The target is a bacterial type II toxin-antitoxin system toxin of the RelE/ParE family.

Target sequence: MKFIETKHLLGQIHSLNERFPKIDHDWQDFEETFSVQLGISLGEGVYKFRCKNSSIPTGKSGGFRIIVKVFENKVLPLMIYSKTDISNVSKVQIITALKKVLEEL

Starting nanobody, numbered sequentially along the chain: QVQLVESGGGLVQAGGSLRLSCAASGRTDSIKTMGWFRQAPGKERESVAAISVRVDYTHYADSVKGRFTISRDNSKNTVYLQMNSLKPEDTAVYYCAATESVFSVNAERYKYWGQGTQVTVSS

Co-folded model of the target and the binder:
Amino acid sequence: MKFIETKHLLGQIHSLNERFPKIDHDWQDFEETFSVQLGISLGEGVYKFRCKNSSIPTGKSGGFRIIVKVFENKVLPLMIYSKTDISNVSKVQIITALKKVLEEL
Amino acid sequence: QVQLVESGGGLVQAGGSLRLSCAASGRTDSIKTMGWFRQAPGKERESVAAISVRVDYTHYADSVKGRFTISRDNSKNTVYLQMNSLKPEDTAVYYCAATESVFSVNAERYKYWGQGTQVTVSS
Repeated sequence: MKFIETKHLLGQIHSLNERFPKIDHDWQDFEETFSVQLGISLGEGVYKFRCKNSSIPTGKSGGFRIIVKVFENKVLPLMIYSKTDISNVSKVQIITALKKVLEEL
Repeated sequence: QVQLVESGGGLVQAGGSLRLSCAASGRTDSIKTMGWFRQAPGKERESVAAISVRVDYTHYADSVKGRFTISRDNSKNTVYLQMNSLKPEDTAVYYCAATESVFSVNAERYKYWGQGTQVTVSS
């Protein structure tokens, strides 16, 4: 599976990096261990994943969540966020992110 | 294996301009980000600017925003740092760096480094 980088994704990672300096390592690990089967389907090829947050103490509610669209042999990241900032994302937020990301392609 | 070669450093009066270049060679197809760092005597190395080589995304340190511009020419595997309105506090050794990792301003994530080029800004 090939990950598609977008300026939307890089902006989100950079924003989180200000509080979570190891996010670039955590993102790389997520990419390297990616399997669709590890995600929760949200329908229409959209999946939600948990991602380790190495910048905080182990095991609690501080991990990252990643939402992707999967199509063909490609992975299109839509959102990455800390669970401490956002407990849940709405369908409208996901659709908005998808539209922003698709404009870059 | 990636090699980075910087050029364009020198001595300039305050208010002047310099343009740094960094040419990458070797196995550059895996490089995702290139950046400029600087280190003044007695200070720790700091990020100056970074650029994705794949998408239109850049970052600047607050101290250089509006004065410095990072750009790239992918046909030459080269990154540039245009430095305008230079101040004495910009005096440092400037290092080009590259990483295969996702976009980062953290020096520890950069695997490849140039040898550095001196920039000296006189009053």

Every structure and every outcome described here, including any effect on binding, is computed and has not been measured in a laboratory.

Step 1: In CDR3 of the starting nanobody, S101R replaces a small polar side chain with a long, positively charged one. What does this mutation do to predicted binding?

Prediction: S101R is predicted to strengthen binding by a large margin, and it becomes the reference. Ser101 comes only marginally near the target's Gln28. Arg101 lies against the target's Asp24 and His25, forms a salt bridge with Asp24 and hydrogen-bonds to Gln28. The likely reason is charge: a positive side chain now meets an acidic residue. Elsewhere in the binder, Tyr57 gains a hydrogen bond to the target's His14, the backbone of Val105 gains one to Asn17, and Phe103 shifts its packing from Leu10 to His14.

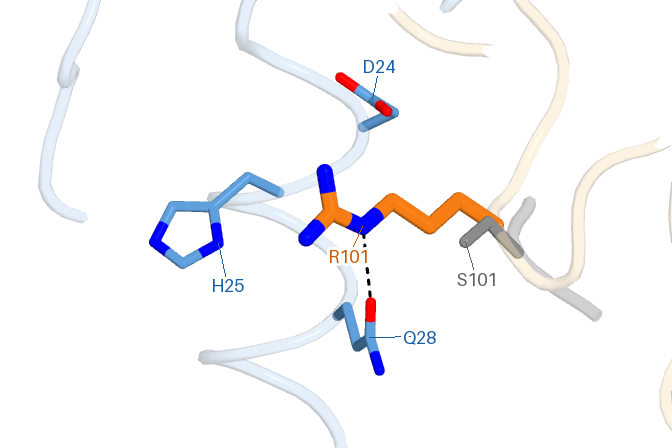
S101R, with the old side chain in gray, the new one in orange and the target's Asp24, His25 and Gln28 in blue. Dashes in these pictures mark polar contacts in a single prediction; the text follows the consensus of the predictions, so the two can differ.

Step 2: Three mutations arrive together: K32R in CDR1, and S52R and Y57I in CDR2. How does the combination compare with the reference?

Prediction: The predicted effect of K32R + S52R + Y57I is strongly negative, and the reference stays as it is. In the reference, Lys32 forms salt bridges with the target's Glu5 and Glu31, Ser52 sits at the edge of contact near Glu5 and Leu10, and Tyr57 packs against Lys7, Leu10, Gly11 and His14 while hydrogen-bonding to His14. The model does not settle on a reliable binding arrangement for the triple variant, so its new contacts cannot be read. Isoleucine lacks the aromatic ring of tyrosine, which may contribute, but the step does not show which mutation is responsible.

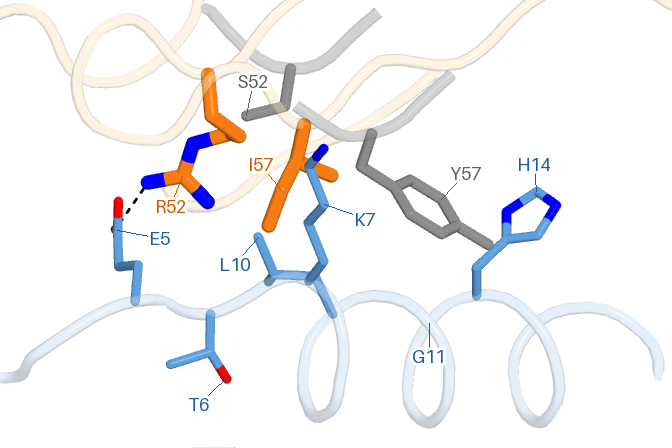
Y57I and S52R, with the target's Glu5, Thr6, Lys7, Leu10, Gly11 and His14.

Step 3: S52D and Y57F in CDR2 are combined with F103Y in CDR3. Does this set help or hurt?

Prediction: S52D + Y57F + F103Y is computed to be highly unfavorable, so the reference is kept. Before the change, Ser52 has only slight contact with the target's Glu5 and Leu10, Tyr57 packs on Lys7, Leu10, Gly11 and His14 with a hydrogen bond to His14, and Phe103 rests on His14. Again the variant has no dependable modelled placement, which leaves the contacts of Asp52, Phe57 and Tyr103 unknown. One possible factor is that Asp52 brings a negative charge close to the target's acidic Glu5. The three mutations are not separated here, so none can be blamed alone.

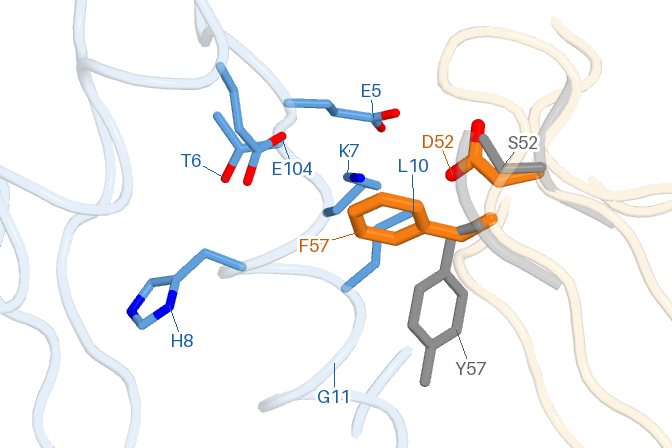
Y57F and S52D, laid onto the earlier design's pose, with the target's Glu5, Thr6, Lys7, His8, Leu10, Gly11 and Glu104.

Step 4: Two CDR3 mutations, S104L and N106E, exchange one polar side chain for a greasy one and another for an acidic one. What follows?

Prediction: With S104L + N106E, predicted affinity decreases sharply, and the reference is unchanged. Ser104 makes only light contact with the target's Asn17, whereas Leu104 packs on Asp24. Asn106 hydrogen-bonds to Asn17, and Glu106 keeps a hydrogen bond to that residue. Arg109 of the binder gains a hydrogen bond to the backbone of the target's Pro21, while the backbone of Val105 loses its hydrogen bond to Asn17. A nonpolar leucine is probably a poor partner for charged Asp24, though the step cannot divide the loss between the two mutations.

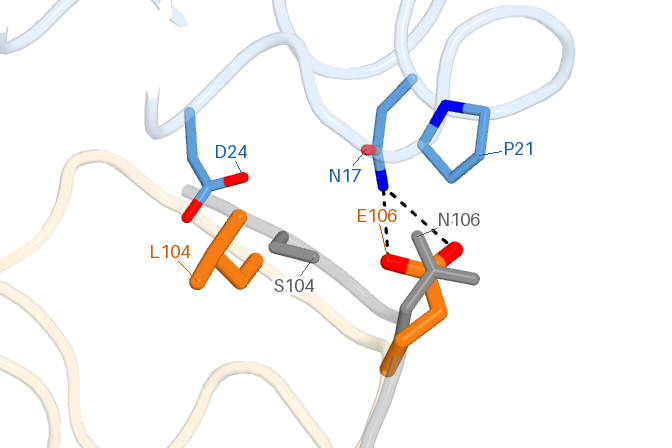
N106E and S104L, with the target's Asn17, Pro21 and Asp24.

Step 5: R101L changes the charged arginine at CDR3 position 101 to a nonpolar leucine. How does predicted binding respond?

Prediction: R101L is predicted to weaken binding clearly, and Arg101 remains in the reference. The arginine packs on the target's Asp24 and His25, forms a salt bridge with Asp24 and hydrogen-bonds to Gln28. Leu101 packs on Asp24, His25 and Gln28, but it has neither the salt bridge nor the hydrogen bond. The backbone of Val105 also loses its hydrogen bond to Asn17. Since packing survives and the polar contacts do not, the missing charge is the likeliest explanation.

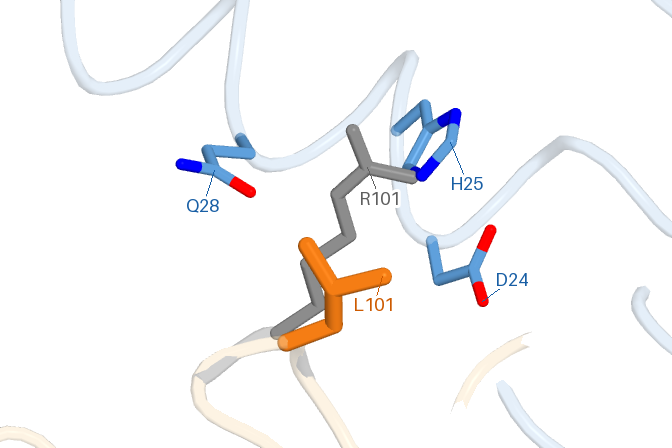
R101L, with the target's Asp24, His25 and Gln28.

Step 6: Y57T, in CDR2, swaps a large aromatic side chain for a small one that still carries a hydroxyl. Is that enough to hold the site?

Prediction: No; the modelled interaction gets much weaker with Y57T, and the reference keeps Tyr57. The tyrosine spreads over the target's Lys7, Leu10, Gly11 and His14 and hydrogen-bonds to His14, while Thr57 retains packing on Leu10 only. Nearby, Val55 loses its packing on Thr6 and Leu10, and the backbone of Val105 loses its hydrogen bond to Asn17. Threonine is probably too small to cover the surface that the aromatic ring occupies.

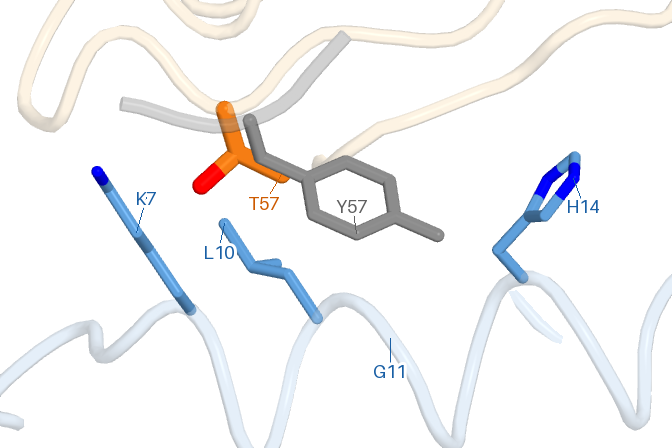
Y57T, with the target's Lys7, Leu10, Gly11 and His14.

Step 7: K32R in CDR1 exchanges one positive side chain for another, and R109S in CDR3 replaces a long positive side chain with a small polar one. What is the combined effect?

Prediction: The predicted effect of K32R + R109S is positive, a plain gain, and both mutations are carried into the reference. Arg32 reproduces the salt bridges of Lys32 with the target's Glu5 and Glu31. Arg109 packs on Lys22 and Asp24 and has a salt bridge with Asp24; Ser109 keeps a hydrogen bond to Asp24. Binder residues Arg54, Phe103 and Ser104 gain packing on Glu5, Leu10 and Asp24 respectively. Removing a positive charge from beside the target's Lys22 may help, but the two mutations are not tested apart.

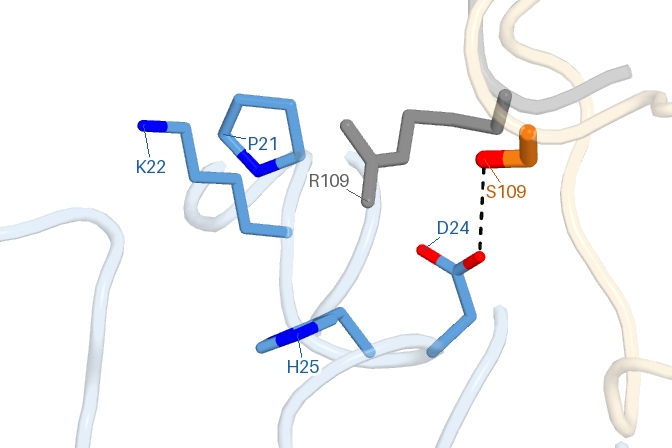
R109S, with the target's Pro21, Lys22, Asp24 and His25.

Step 8: S109N keeps CDR3 position 109 polar but makes the side chain larger. Does the added amide improve matters?

Prediction: S109N is computed to be unfavorable, by a clear margin, so Ser109 stays. Ser109 hydrogen-bonds to the target's Asp24. Asn109 keeps that bond, adds packing on Asp24 and gains a hydrogen bond to the backbone of Pro21. On contacts alone this looks like an improvement, so they do not explain the predicted loss.

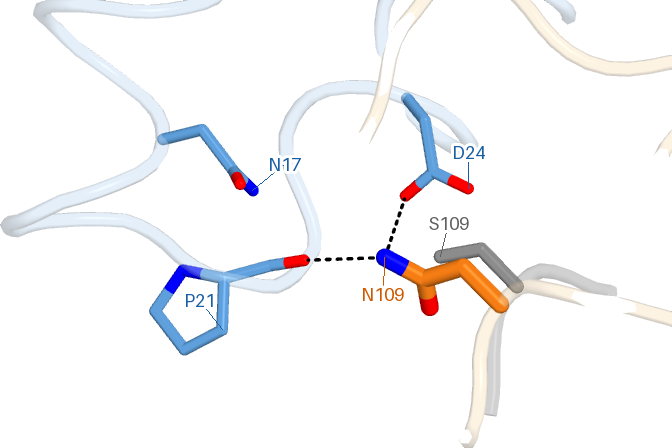
S109N, with the target's Asn17, Pro21 and Asp24.

Step 9: Y57R puts a long, positively charged side chain at CDR2 position 57. How does it compare with tyrosine?

Prediction: Predicted affinity falls steeply with Y57R, and the reference does not change. Tyr57 packs on the target's Lys7, Leu10, Gly11 and His14 and hydrogen-bonds to His14. Arg57 retains packing on Leu10 and Gly11 but loses Lys7, His14 and the hydrogen bond, while Phe103 of the binder comes away from Leu10. A positive charge is likely to be unwelcome near the target's Lys7, where the uncharged ring of tyrosine fits.

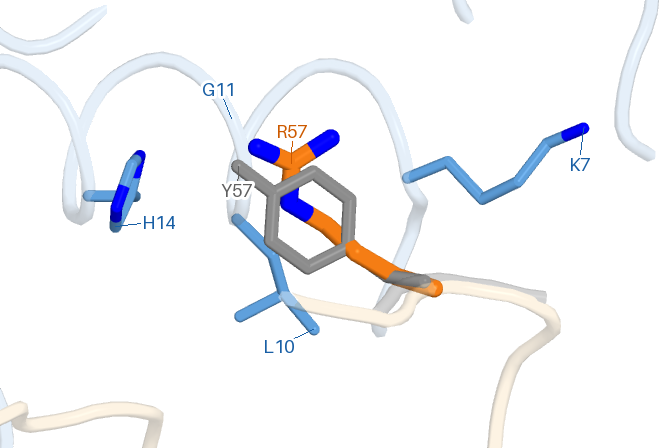
Y57R, with the target's Lys7, Leu10, Gly11 and His14.

Step 10: V55Y and H59Q in CDR2 are joined by S109K in CDR3. What does the trio do?

Prediction: V55Y + H59Q + S109K is predicted to weaken binding severely, leaving the reference in place. There, Val55 packs on the target's Glu5, Thr6, Lys7 and Leu10, His59 packs on His14 and hydrogen-bonds to it, and Ser109 hydrogen-bonds to Asp24. No trustworthy modelled arrangement emerges for the variant, so what the new side chains touch is unknown. Tyrosine is much bulkier than valine and may not fit the same space, but the individual contributions remain unresolved.

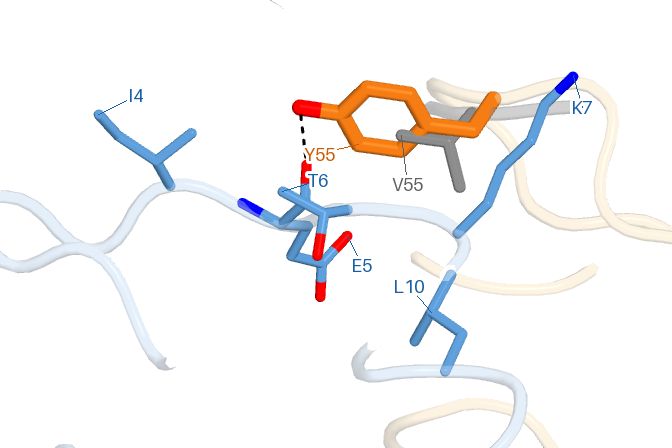
V55Y, with the target's Ile4, Glu5, Thr6, Lys7 and Leu10.

Step 11: R101Q gives CDR3 position 101 a side chain that is polar but uncharged. Can it stand in for arginine?

Prediction: The modelled interaction gets plainly weaker with R101Q, and Arg101 is retained. Arginine packs on the target's Asp24 and His25, with a salt bridge to Asp24 and a hydrogen bond to Gln28. Gln101 keeps only packing on Asp24. As glutamine is polar but carries no charge, the loss of the salt bridge is the probable cause.

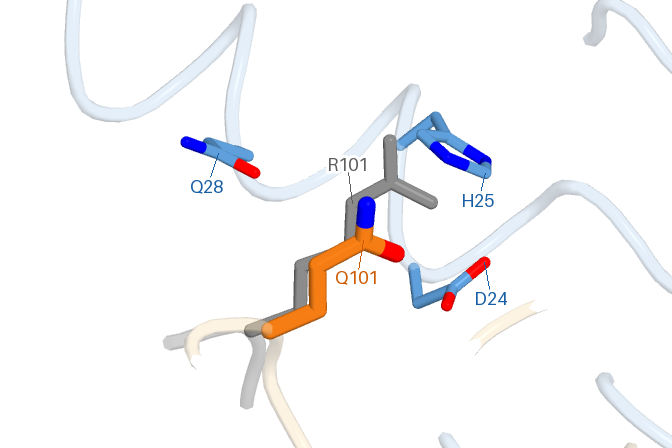
R101Q, with the target's Asp24, His25 and Gln28.

Step 12: R32K in CDR1 is paired with H59Y in CDR2. Does the pair shift predicted binding?

Prediction: R32K + H59Y leaves predicted affinity about the same, and the reference is not replaced. Lys32 makes the same salt bridges with the target's Glu5 and Glu31 as Arg32. His59 packs on His14 and hydrogen-bonds to it; Tyr59 keeps the packing but not the bond. Arg54 of the binder also loses its packing on, and salt bridge with, Glu5. The retained charge at position 32 and the aromatic ring at position 59 may preserve most of what matters, although opposing effects could also cancel.

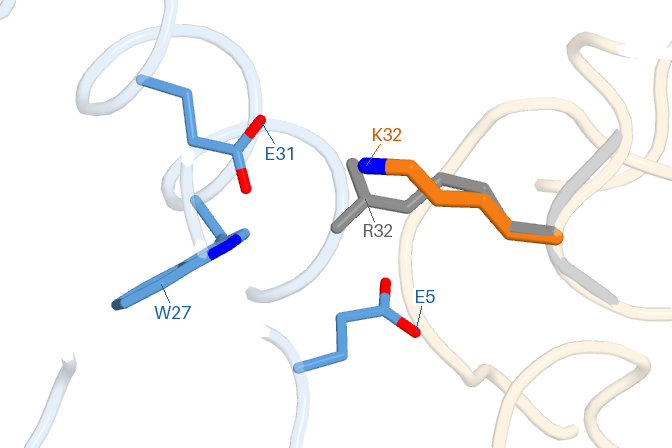
R32K, with the target's Glu5, Trp27 and Glu31.

Step 13: R32Y removes the positive charge at CDR1 position 32, and V102H places a polar ring at CDR3 position 102. What is the result?

Prediction: The predicted effect of R32Y + V102H is strongly negative, so neither mutation is kept. Arg32 forms salt bridges with the target's Glu5 and Glu31, and Val102 packs on Ile13, Asp24 and Trp27. The variant's placement is too uncertain to read contacts for Tyr32 or His102. Tyrosine cannot replace the salt bridges, which offers a plausible reason, but the part played by V102H is not isolated.

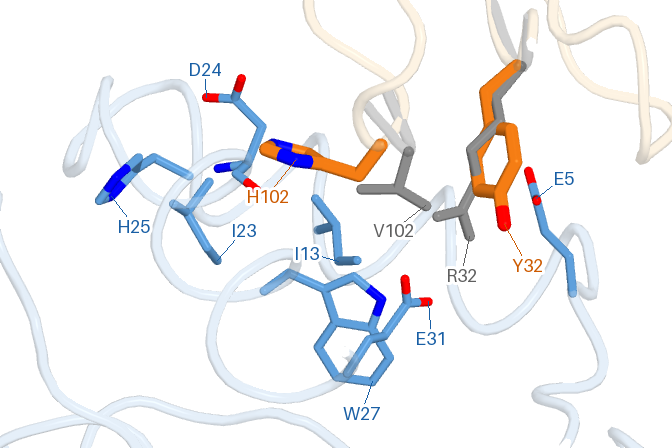
V102H and R32Y, laid onto the earlier design's pose, with the target's Glu5, Ile13, Ile23, Asp24, His25, Trp27 and Glu31.

Step 14: V102A trims the side chain at CDR3 position 102 while keeping it nonpolar. How much does the trimming matter?

Prediction: V102A is computed to be neutral, and the reference retains Val102. Valine packs on the target's Ile13, Asp24 and Trp27, whereas Ala102 has only marginal contact with Leu10, Ile13 and Trp27. Arg101 also loses its hydrogen bond to Gln28. Despite these losses the prediction hardly moves, which suggests that the extra bulk of valine contributes little here.

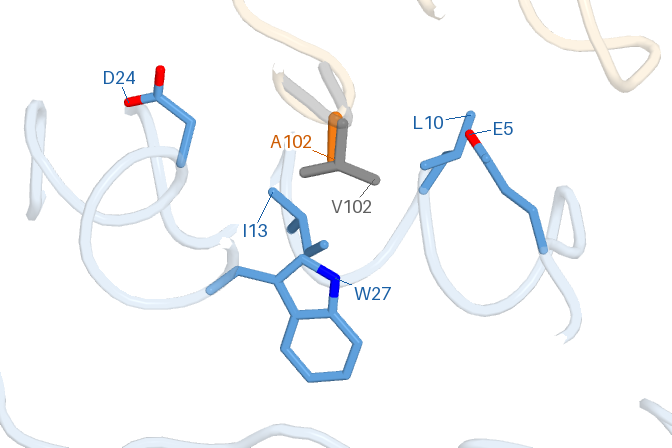
V102A, with the target's Glu5, Leu10, Ile13, Asp24 and Trp27.

Step 15: V102A returns alongside two more CDR3 mutations, F103W and N106R. What does this combination do?

Prediction: V102A + F103W + N106R is predicted to strengthen binding, a plain gain, and all three mutations enter the reference. Ala102 again has only slight target contact. Phe103 packs on the target's Leu10 and His14; Trp103 does the same and adds a hydrogen bond to His14. Asn106 hydrogen-bonds to Asn17, while Arg106 hydrogen-bonds to the backbone of Asn17 and Glu18 and packs on Pro21. Among the binder's other residues, Arg101 gains packing on Gln28, Ser104 a hydrogen bond to Asn17 and Val105 packing on His14, while Tyr57 loses its hydrogen bond to His14. As V102A alone is neutral, the gain probably involves the larger side chains of Trp103, Arg106 or both, which are not tested separately.

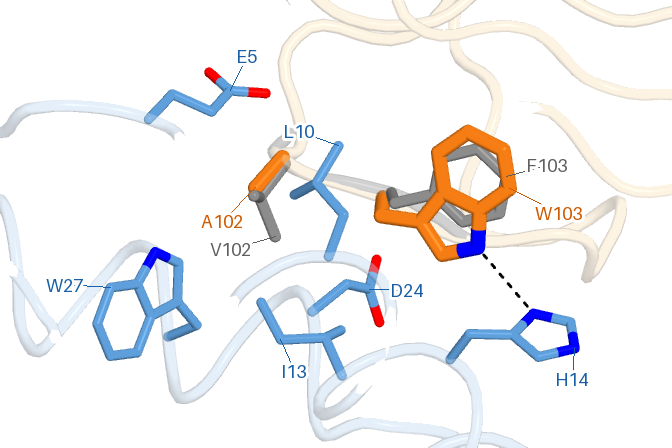
F103W and V102A, with the target's Glu5, Leu10, Ile13, His14, Asp24 and Trp27.

Step 16: V53T in CDR2 and A107P in CDR3 are introduced together. Do they alter predicted binding?

Prediction: V53T + A107P produces essentially no change, and the reference stands. Neither Val53 nor Ala107 has a lasting contact with the target, and neither do Thr53 and Pro107. The backbone of Val105 gains a hydrogen bond to the target's Asn17, and Arg106 gains packing on the same residue, yet these additions bring no predicted benefit. The lack of direct contact at both positions probably accounts for the small effect.

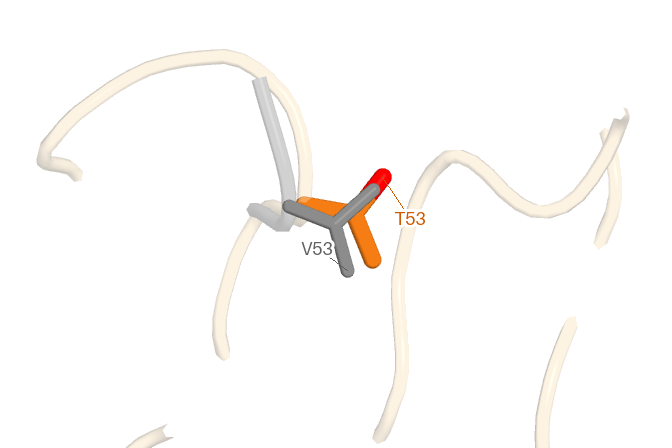
V53T, with no target residue close enough to be drawn.

Step 17: Y57F removes only the hydroxyl from the aromatic side chain at CDR2 position 57. Is the hydroxyl needed?

Prediction: With Y57F, predicted affinity stays about the same, so Tyr57 remains in the reference. Both side chains pack on the target's Lys7, Leu10, Gly11 and His14. In this reference Tyr57 has no hydrogen bond to His14 to lose, and the shared aromatic ring probably explains the similar result.

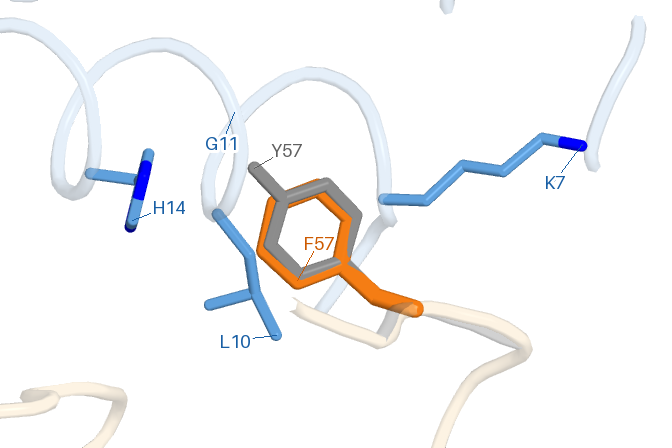
Y57F, with the target's Lys7, Leu10, Gly11 and His14.

Which design is the overall best? It is the reference set at step 15, which carries K32R, S101R, V102A, F103W, N106R and R109S, and its predicted affinity is far higher than that of the starting nanobody.

Best design: QVQLVESGGGLVQAGGSLRLSCAASGRTDSIRTMGWFRQAPGKERESVAAISVRVDYTHYADSVKGRFTISRDNSKNTVYLQMNSLKPEDTAVYYCAATERAWSVRAESYKYWGQGTQVTVSS

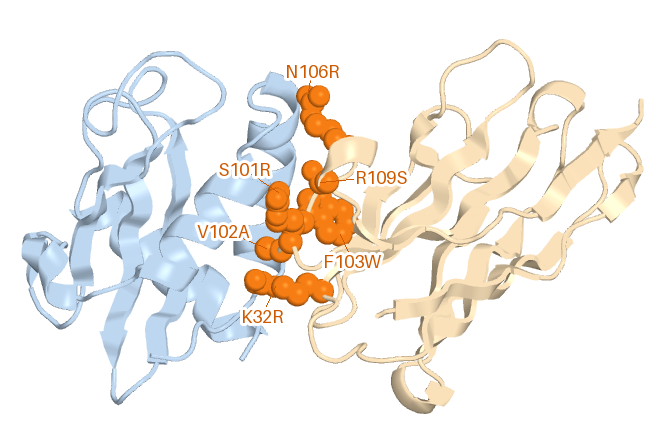
The whole final complex, with the target in pale blue, the binder in pale orange and the side chains that differ from the start as orange spheres.

What does this target want from a binder?

Prediction: The predictions favor positive charge facing the target's acidic residues. Position 101 gives the clearest case: arginine, which pairs with Asp24, outperforms serine, leucine and glutamine, each compared directly. At position 32, lysine and arginine both reach Glu5 and Glu31, and a positive side chain looks suitable; the unfavorable tyrosine there came with another mutation, so its own cost is uncertain.

Position 57 calls for an aromatic side chain over Lys7, Leu10, Gly11 and His14. Tyrosine and phenylalanine are predicted to be equivalent in the best design, while threonine and arginine are each strongly unfavorable on their own. Position 103 also appears to suit an aromatic side chain against Leu10 and His14, though only aromatic ones were tried. Tryptophan there, and arginine at position 106 near Asn17, Glu18 and Pro21, belong to a favorable combination, but their separate value is unknown.

At position 109, a small polar serine beside Asp24 is preferred to asparagine, and its replacement of arginine was favorable alongside K32R. Position 102 tolerates either valine or alanine. Valine at position 55 and histidine at position 59 make useful-looking contacts in the best design, although the evidence on their alternatives comes only from combinations, and tyrosine at position 59 is tolerated in one of them.

The moves to avoid are losing the charge at position 101 and losing the aromatic ring at position 57. Caution is also sensible with leucine at position 104 or glutamate at position 106, and with a charged side chain at position 52, since these appear only in unfavorable combinations. Changes at positions 53 and 107, which make no steady contact with the target, are predicted to matter little, at least when made together.